# Minibinder mutants against a BrnT family toxin

The target is a bacterial BrnT family toxin.

Target sequence: MMNKLLLQLNELIEFDSQKRFQTLLERGLDFARAGEIFSGTIHTSPDLRQSYGESRFITLGFLDGRLTVVVWTPRGSRKRIISMRNANERENKEYSQGMDRP

Starting binder sequence: QNWPPETVRTLIRAAARYKARRVRNQARRRAAKGLPPYDPNPDDPDPEANGRMSRVLAEHGVTWEQFTDIVLAWQAANQ

Structure prediction before any mutation:
């Protein structure tokens, strides 16, 4: 049965179609499922690794039970997904040790 | 949308060629720099592979979104 909430969350997500396909093919992660990640338990921080000319954020959340790292930028009421990957071993450890943070 | 089976097969083969081309291009760029063939950064630009794939899609009247849906449906049917 189609989940109405998932359809609504997907309308708040945008991305580059070629980048979506590339990431899906090479990593098995679909940008179009980012709404599932944002609807669960997440931790978001500013992406200060570079000056991008735009605000970027890094969100850690879960997709299919795996900790996933999402980089995105605001576009009005929507989030534009820049990249998505599974968290590495170090990131998983740090997340588990920080579970009691707000 | 239901695509003809022959179109689906053609596009699935094209997806395999696209992936292979990206792997070769990454390896070639890294070899030119004396680096091992490392796991690719999916953000690395590859306008050759993307351009070739876009032309194939245009020849079949298929958008990148439709292509993604075709690949997902094929993978689900062939698990």
């Amino acid at each position: 049965m189609m989940n109405k909430l998932l359809l609504q969350l997907n309308e708040l997500i945008e991305f580059d179609s070629q980048k979506r396909f590339q990431t899906l093919l090479e990593r098995g992660l679909d940008f179009a499922r980012a709404g599932e990640i944002f609807s669960g338990t997440i931790h978001t921080s500013p992406d200060l690794r570079q000056s991008y000319g735009e605000s970027r954020f890094i969100t850690l959340g879960f997709l299919d039970g795996r900790l996933t790292v999402v980089v995105w930028t605001p576009r009005g009421s929507r989030k534009r997904i820049i990249s998505m990957r599974n968290a590495n071993e170090r990131e998983n450890k740090e997340y588990s040790q920080g579970m009691d943070r707000p | 949308q239901n695509w003809p089976p022959e179109t689906v097969r053609t596009l699935i083969r094209a997806a395999a060629r696209y992936k292979a081309r990206r792997v070769r291009n990454q390896a070639r760029r890294r070899a030119a720099k004396g680096l091992p063939p490392y796991d690719p950064n999916p953000d690395d630009p590859d306008p050759e592979a993307n351009g070739r794939m876009s032309r194939v899609l245009a020849e079949h009247g298929v958008t990148w979104e439709q292509f993604t849906d075709i690949v997902l449906a094929w993978q689900a049917a062939n698990q």

All structures and binding outcomes here are computed predictions rather than measurements.

## Binder helices 2 and 3 against the target helix

F67->K, in binder helix 3 — predicted call: far worse than the starting design. F67 rests against target F21, whereas the lysine mutant cannot be placed reliably on the target. A charged amine is probably a poor partner for that nonpolar ring. The starting design remains the template, meaning the best design so far, on which each mutant is built and against which it is judged.

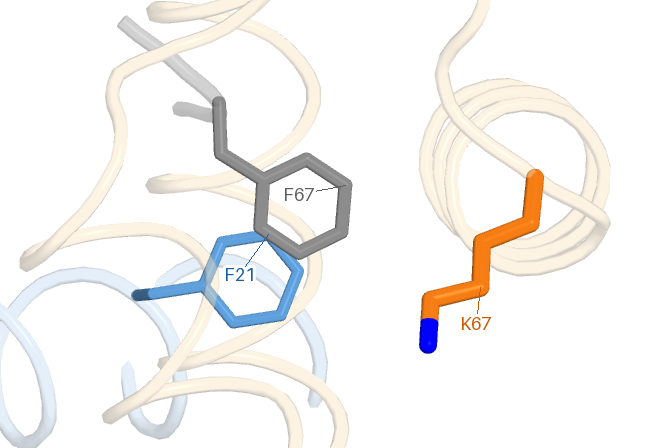
F67->K beside target F21, with the mutant laid onto the template's pose, the old side chain in gray, the new one in orange and the target residue in blue. These views use one predicted model apiece and draw its polar contacts as dashes; the text goes by what most predictions agree on, which may be fewer bonds.

Here N50->K, in binder helix 2, is examined. Predicted binding is greatly diminished by it. N50 lies against target Q18 and hydrogen-bonds to it, while with lysine no trustworthy bound arrangement emerges. Two amides can trade hydrogen bonds in either direction, a pairing that the longer, charged lysine is unlikely to reproduce.

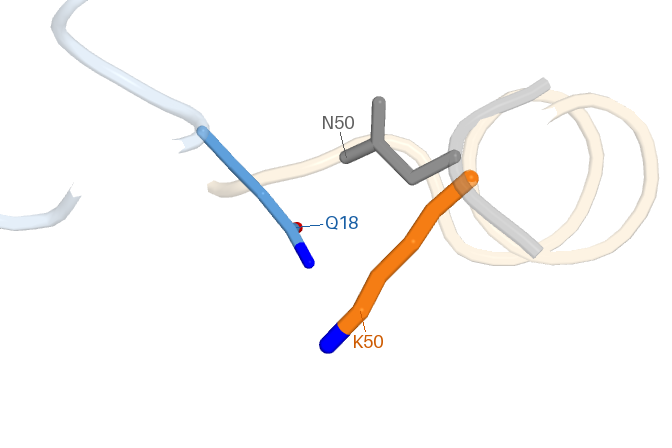
N50->K shown with target Q18.

Incorporating T68->V in binder helix 3 is expected to reduce affinity. Threonine sits against target R20. Valine keeps that contact and adds target F21, while binder N41 gains hydrogen bonds to target R27. These gains do not explain the decline, and T68 stays.

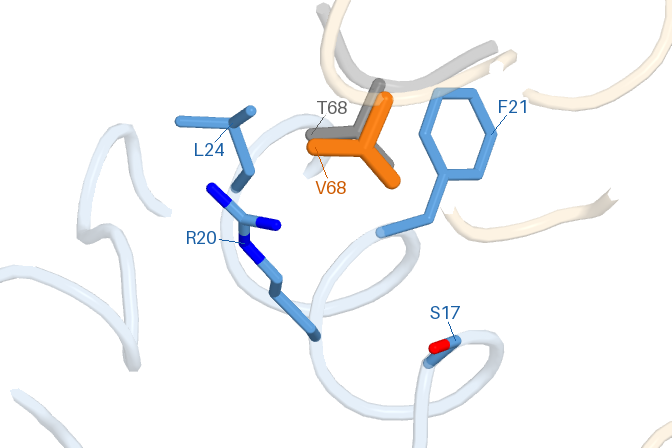
T68->V among target S17, R20, F21 and L24.

E65->D, in binder helix 3 — predicted call: far better. Glutamate only grazes target S17 and R20. Aspartate hydrogen-bonds to S17 and forms a salt bridge with R20, and binder D69 gains a salt bridge to the same arginine. Since the charge is unchanged, the likely cause is geometry: a side chain shorter by one methylene holds its polar end where the target can use it. This mutant becomes the template.

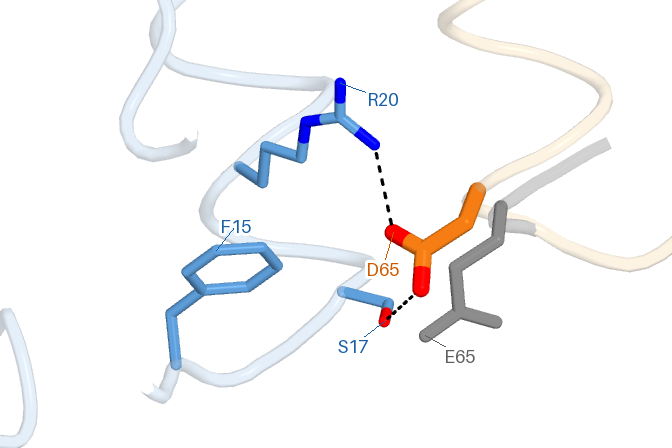
E65->D with target F15, S17 and R20.

Here D65->Y is examined at the same binder position. Modelled binding is sharply diminished by it. Tyrosine leans on target F15, in a loop, and binder T68 picks up target F21, but position 65 no longer bonds to target S17 or R20. The added nonpolar contact appears to be a poor exchange for those polar links, so D65 is kept.

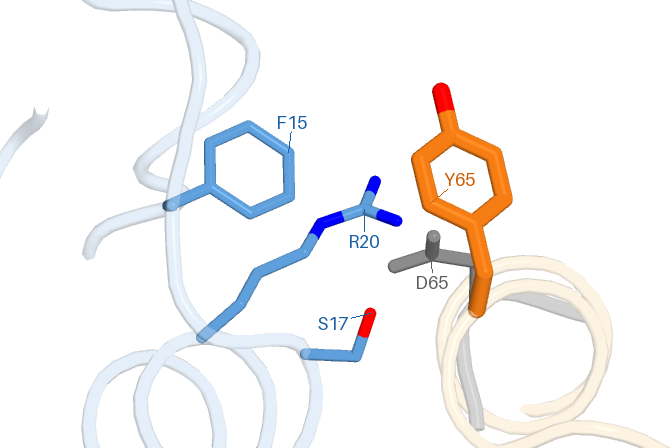
D65->Y with target F15, S17 and R20.

## Polar contacts on binder helices 1 and 3

Incorporating R22->K in binder helix 1 is predicted to lower affinity. Arginine lies along target Q22 and E26 and forms a salt bridge with E26. Lysine keeps the bridge but loses the packing, and binder N50 loses its hydrogen bond to target Q18. Positive charge alone seems insufficient, perhaps because lysine's small amine cannot span both target residues as the broad guanidinium group can.

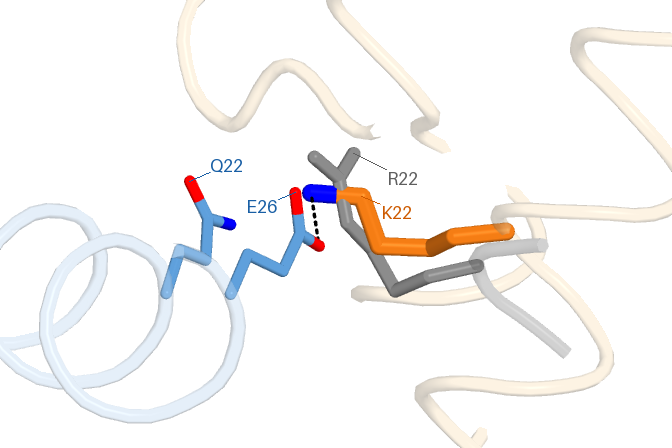
R22->K next to target Q22 and E26.

D65->N, in binder helix 3 — predicted call: no real difference. A hydrogen bond to target R20 replaces aspartate's salt bridge with R20 and its hydrogen bond to target S17. Taken with the glutamate and tyrosine results, this suggests that a short polar side chain engaging R20 matters more than a negative charge. The template retains D65.

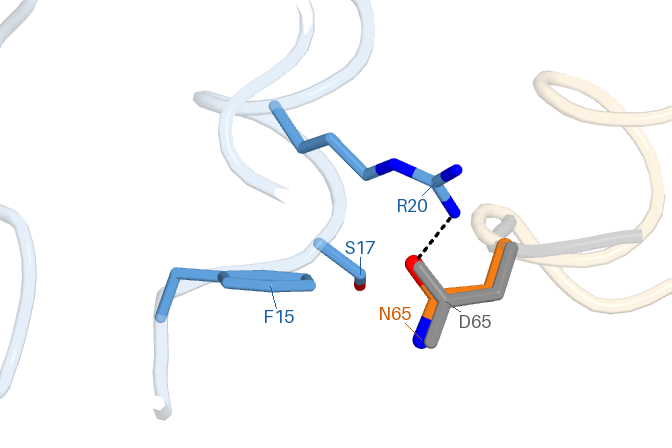
D65->N with target F15, S17 and R20.

Here R22->H, in binder helix 1, is examined. Computed binding is essentially unaffected by it. Histidine gives up arginine's packing and salt bridge but hydrogen-bonds to both target Q22 and E26. Arginine and histidine each reach both residues, while lysine reaches only E26, which may be why lysine alone falls behind. R22 stays in the template.

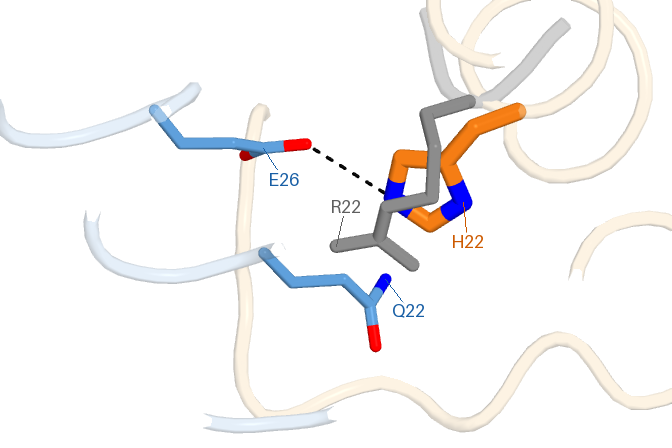
R22->H next to target Q22 and E26.

## Binder loop and helix 1 near target L25, E26 and R27

Incorporating N41->S in the binder loop is not expected to alter affinity appreciably. Asparagine brushes target R27, and serine is similarly loose beside target E26 and R27. Binder P42 gains contact with target K19, while binder N50 loses its hydrogen bond to target Q18, so losing that bond is evidently not always costly. The mutation is not carried forward.

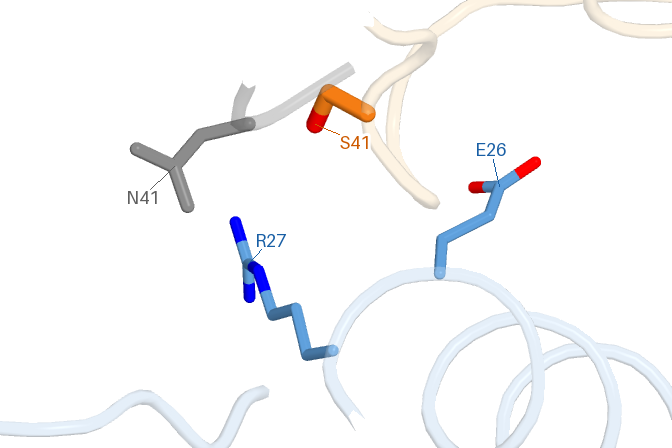
N41->S near target E26 and R27, with the template laid onto the mutant's pose.

Q26->M, in binder helix 1 — predicted call: about the same. Glutamine makes only glancing contact with target E26, and methionine finds no lasting partner. There seems to be little at this position to lose, and the template is unchanged.

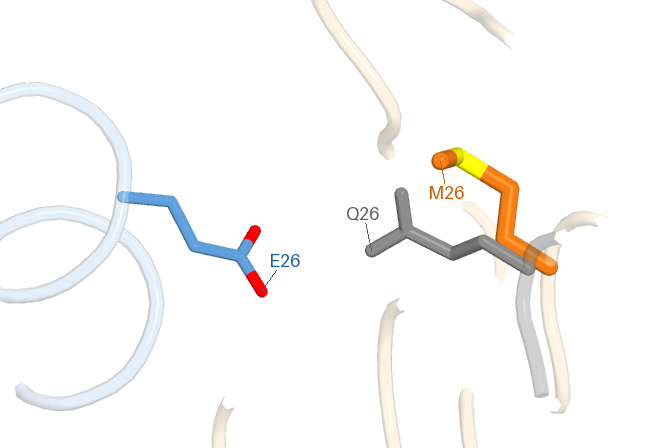
Q26->M shown with target E26.

Here Y18->R, in binder helix 1, is examined. Predicted binding drops steeply with it. Tyrosine covers target F21 and L25. Arginine instead forms a salt bridge with target E26, and the bridge between binder D43 and target K19 disappears. The new ion pair probably cannot make up for removing an aromatic ring from this hydrophobic patch, and Y18 stays.

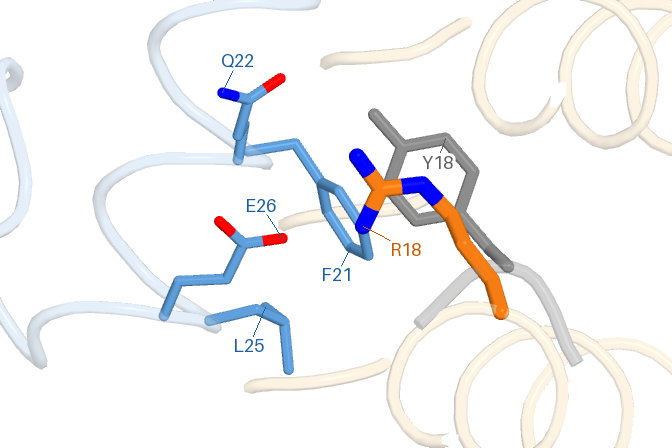
Y18->R among target F21, Q22, L25 and E26.

## Binder helices 2 and 3 around target Q18, R20 and F21

Incorporating T68->Y in binder helix 3 is predicted to reduce affinity severely. Threonine fits against target R20, but the tyrosine mutant yields no dependable model of the complex. The large ring may simply lack room. Because the similarly sized valine also does worse, the site may prefer both threonine's compactness and its hydroxyl.

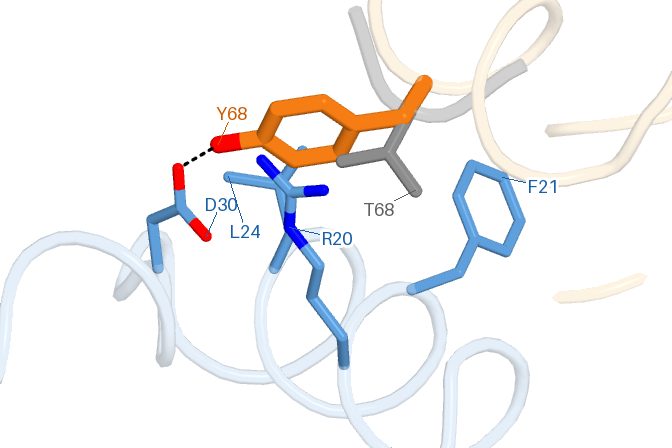
T68->Y with target R20, F21, L24 and D30.

N50->L, in binder helix 2 — predicted call: worse. Asparagine's hydrogen bond and close fit to target Q18 give way to faint contact with target Q18 and Q22. Binder D43 also loses its salt bridge to target K19, and binder V71 leaves target F21. As neither leucine nor lysine substitutes well, a compact polar side chain seems to help seat the binder, and N50 is kept.

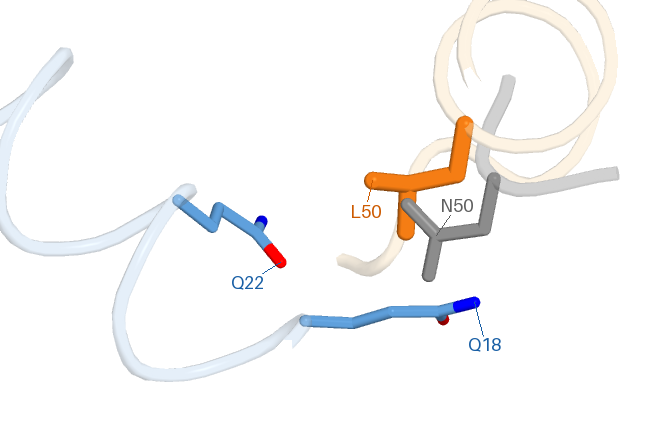
N50->L beside target Q18 and Q22.

Here F67->V, in binder helix 3, is examined. Modelled binding is enhanced by it. Valine still touches target F21, as phenylalanine does. Binder A15 and M53 now reach that ring too, although binder V71 loses it, and binder K19 gains a hydrogen bond to the backbone of target L25. A smaller side chain plausibly lets the helices close around F21 while, unlike lysine, keeping the site nonpolar. This mutant, which also carries D65, becomes the template.

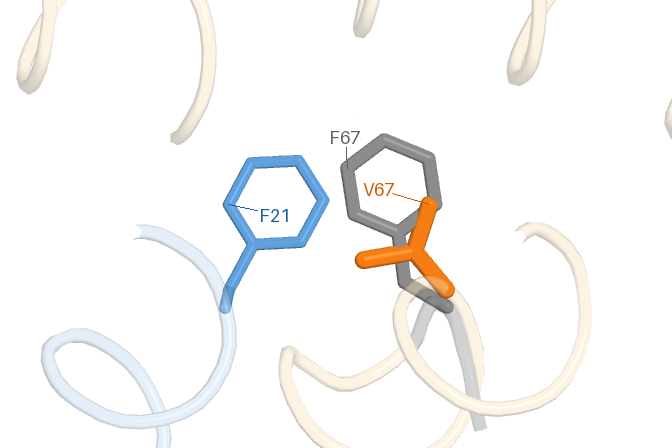
F67->V beside target F21.

## The binder loop between helices 1 and 2

Incorporating Y38->H in the binder loop is expected to leave affinity much as it is. Tyrosine only skims target E26, and histidine holds no consistent contact. The position appears peripheral to the interface, and the template keeps Y38.

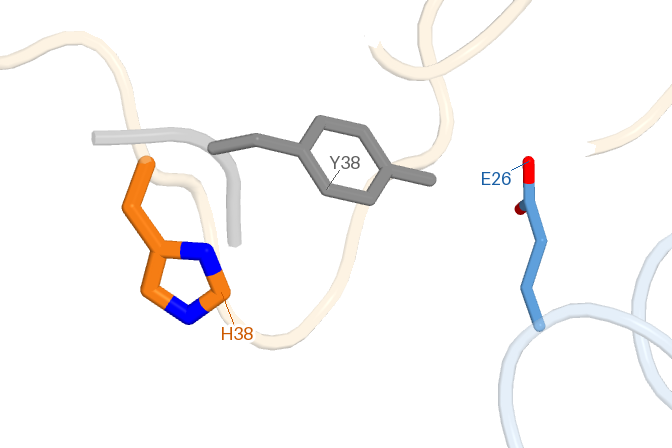
Y38->H shown with target E26.

N41->R, in the binder loop — predicted call: no appreciable difference. Both side chains hover at the edge of target E26 and R27, and arginine forms no salt bridge despite the nearby glutamate. Together with the serine mutant, this suggests a tolerant position. N41 remains.

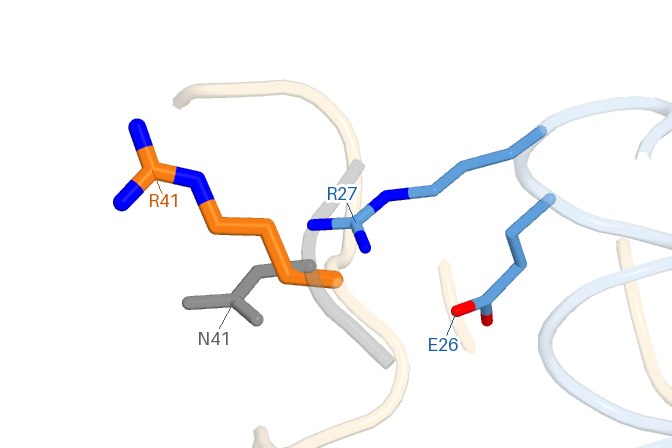
N41->R near target E26 and R27.

Here P42->D, in the binder loop, is examined. Computed binding is largely unaffected by it. Proline nestles against target K19, Q22, T23 and R27, whereas aspartate scarcely reaches R27. A new hydrogen bond from the backbone of binder P40 to target R27 may compensate, though the contacts do not fully explain why so much packing is dispensable. The template keeps P42.

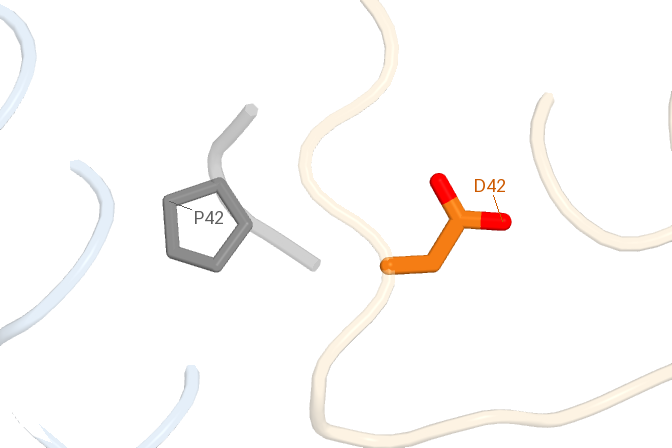
P42->D with the template laid onto the mutant's pose and no target residue near enough to draw.

Incorporating P40->E in the binder loop is not predicted to shift affinity noticeably. Proline rests on target E26, and glutamate has no stable contact with the target. That packing apparently contributes little, and the mutation is not adopted.

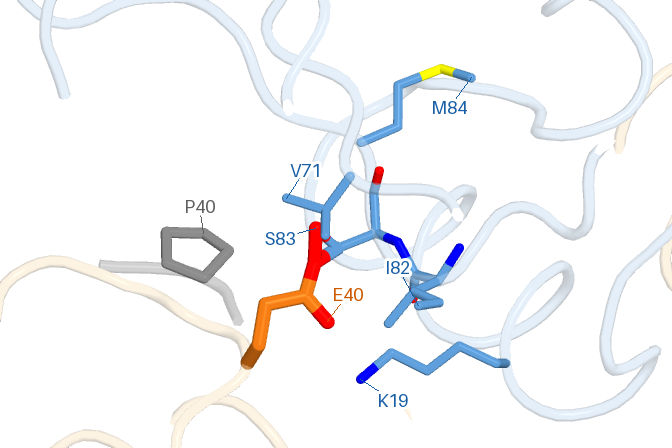
P40->E with target K19, V71, I82, S83 and M84, with the template laid onto the mutant's pose.

## The whole interface

The best design of the series carries E65->D and F67->V, and its predicted binding is far better than that of the starting design.

Final binder sequence: QNWPPETVRTLIRAAARYKARRVRNQARRRAAKGLPPYDPNPDDPDPEANGRMSRVLAEHGVTWDQVTDIVLAWQAANQ

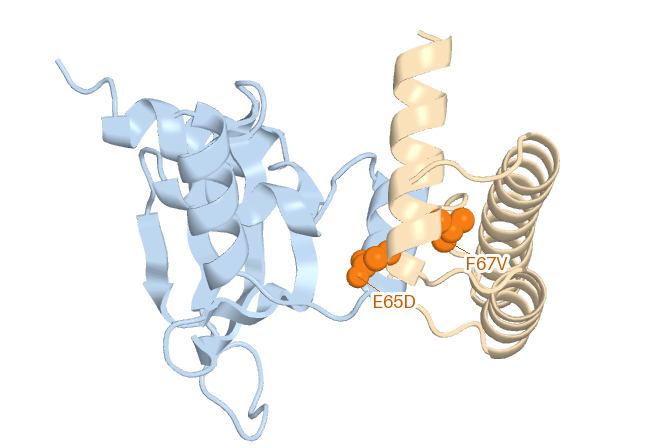
The final complex, with the target in pale blue, the binder in pale orange and the side chains that differ from the start as orange spheres.

The predictions favor a binder that surrounds target F21 and its helical neighbors L24 and L25 with nonpolar surface. Binder A15, Y18, M53, W64 and V67 gather around F21, with A15, Y18 and K19 against L25, and V71 and L72 against L24. Of these binder positions only 18 and 67 are varied here. Position 18 does best with its aromatic ring, and position 67 with a small hydrophobic side chain. A positively charged replacement at either is heavily disfavored.

Around that patch, the predictions favor polar side chains of suitable reach. Binder position 65 prefers a short aspartate or asparagine that engages target R20, with a small threonine at 68 and, in the final model, a salt bridge from D69. Position 50 prefers asparagine facing target Q18. Position 22 accepts arginine or histidine, each of which reaches both target Q22 and E26. The substitutions to avoid are tyrosine at 65 or 68, glutamate at 65, valine at 68, leucine at 50, and lysine at 22 or 50. The mutations tried at binder position 26 and loop positions 38, 40, 41 and 42 make little predicted difference, so the fit of the helices around target Q18, R20 and F21 deserves attention first.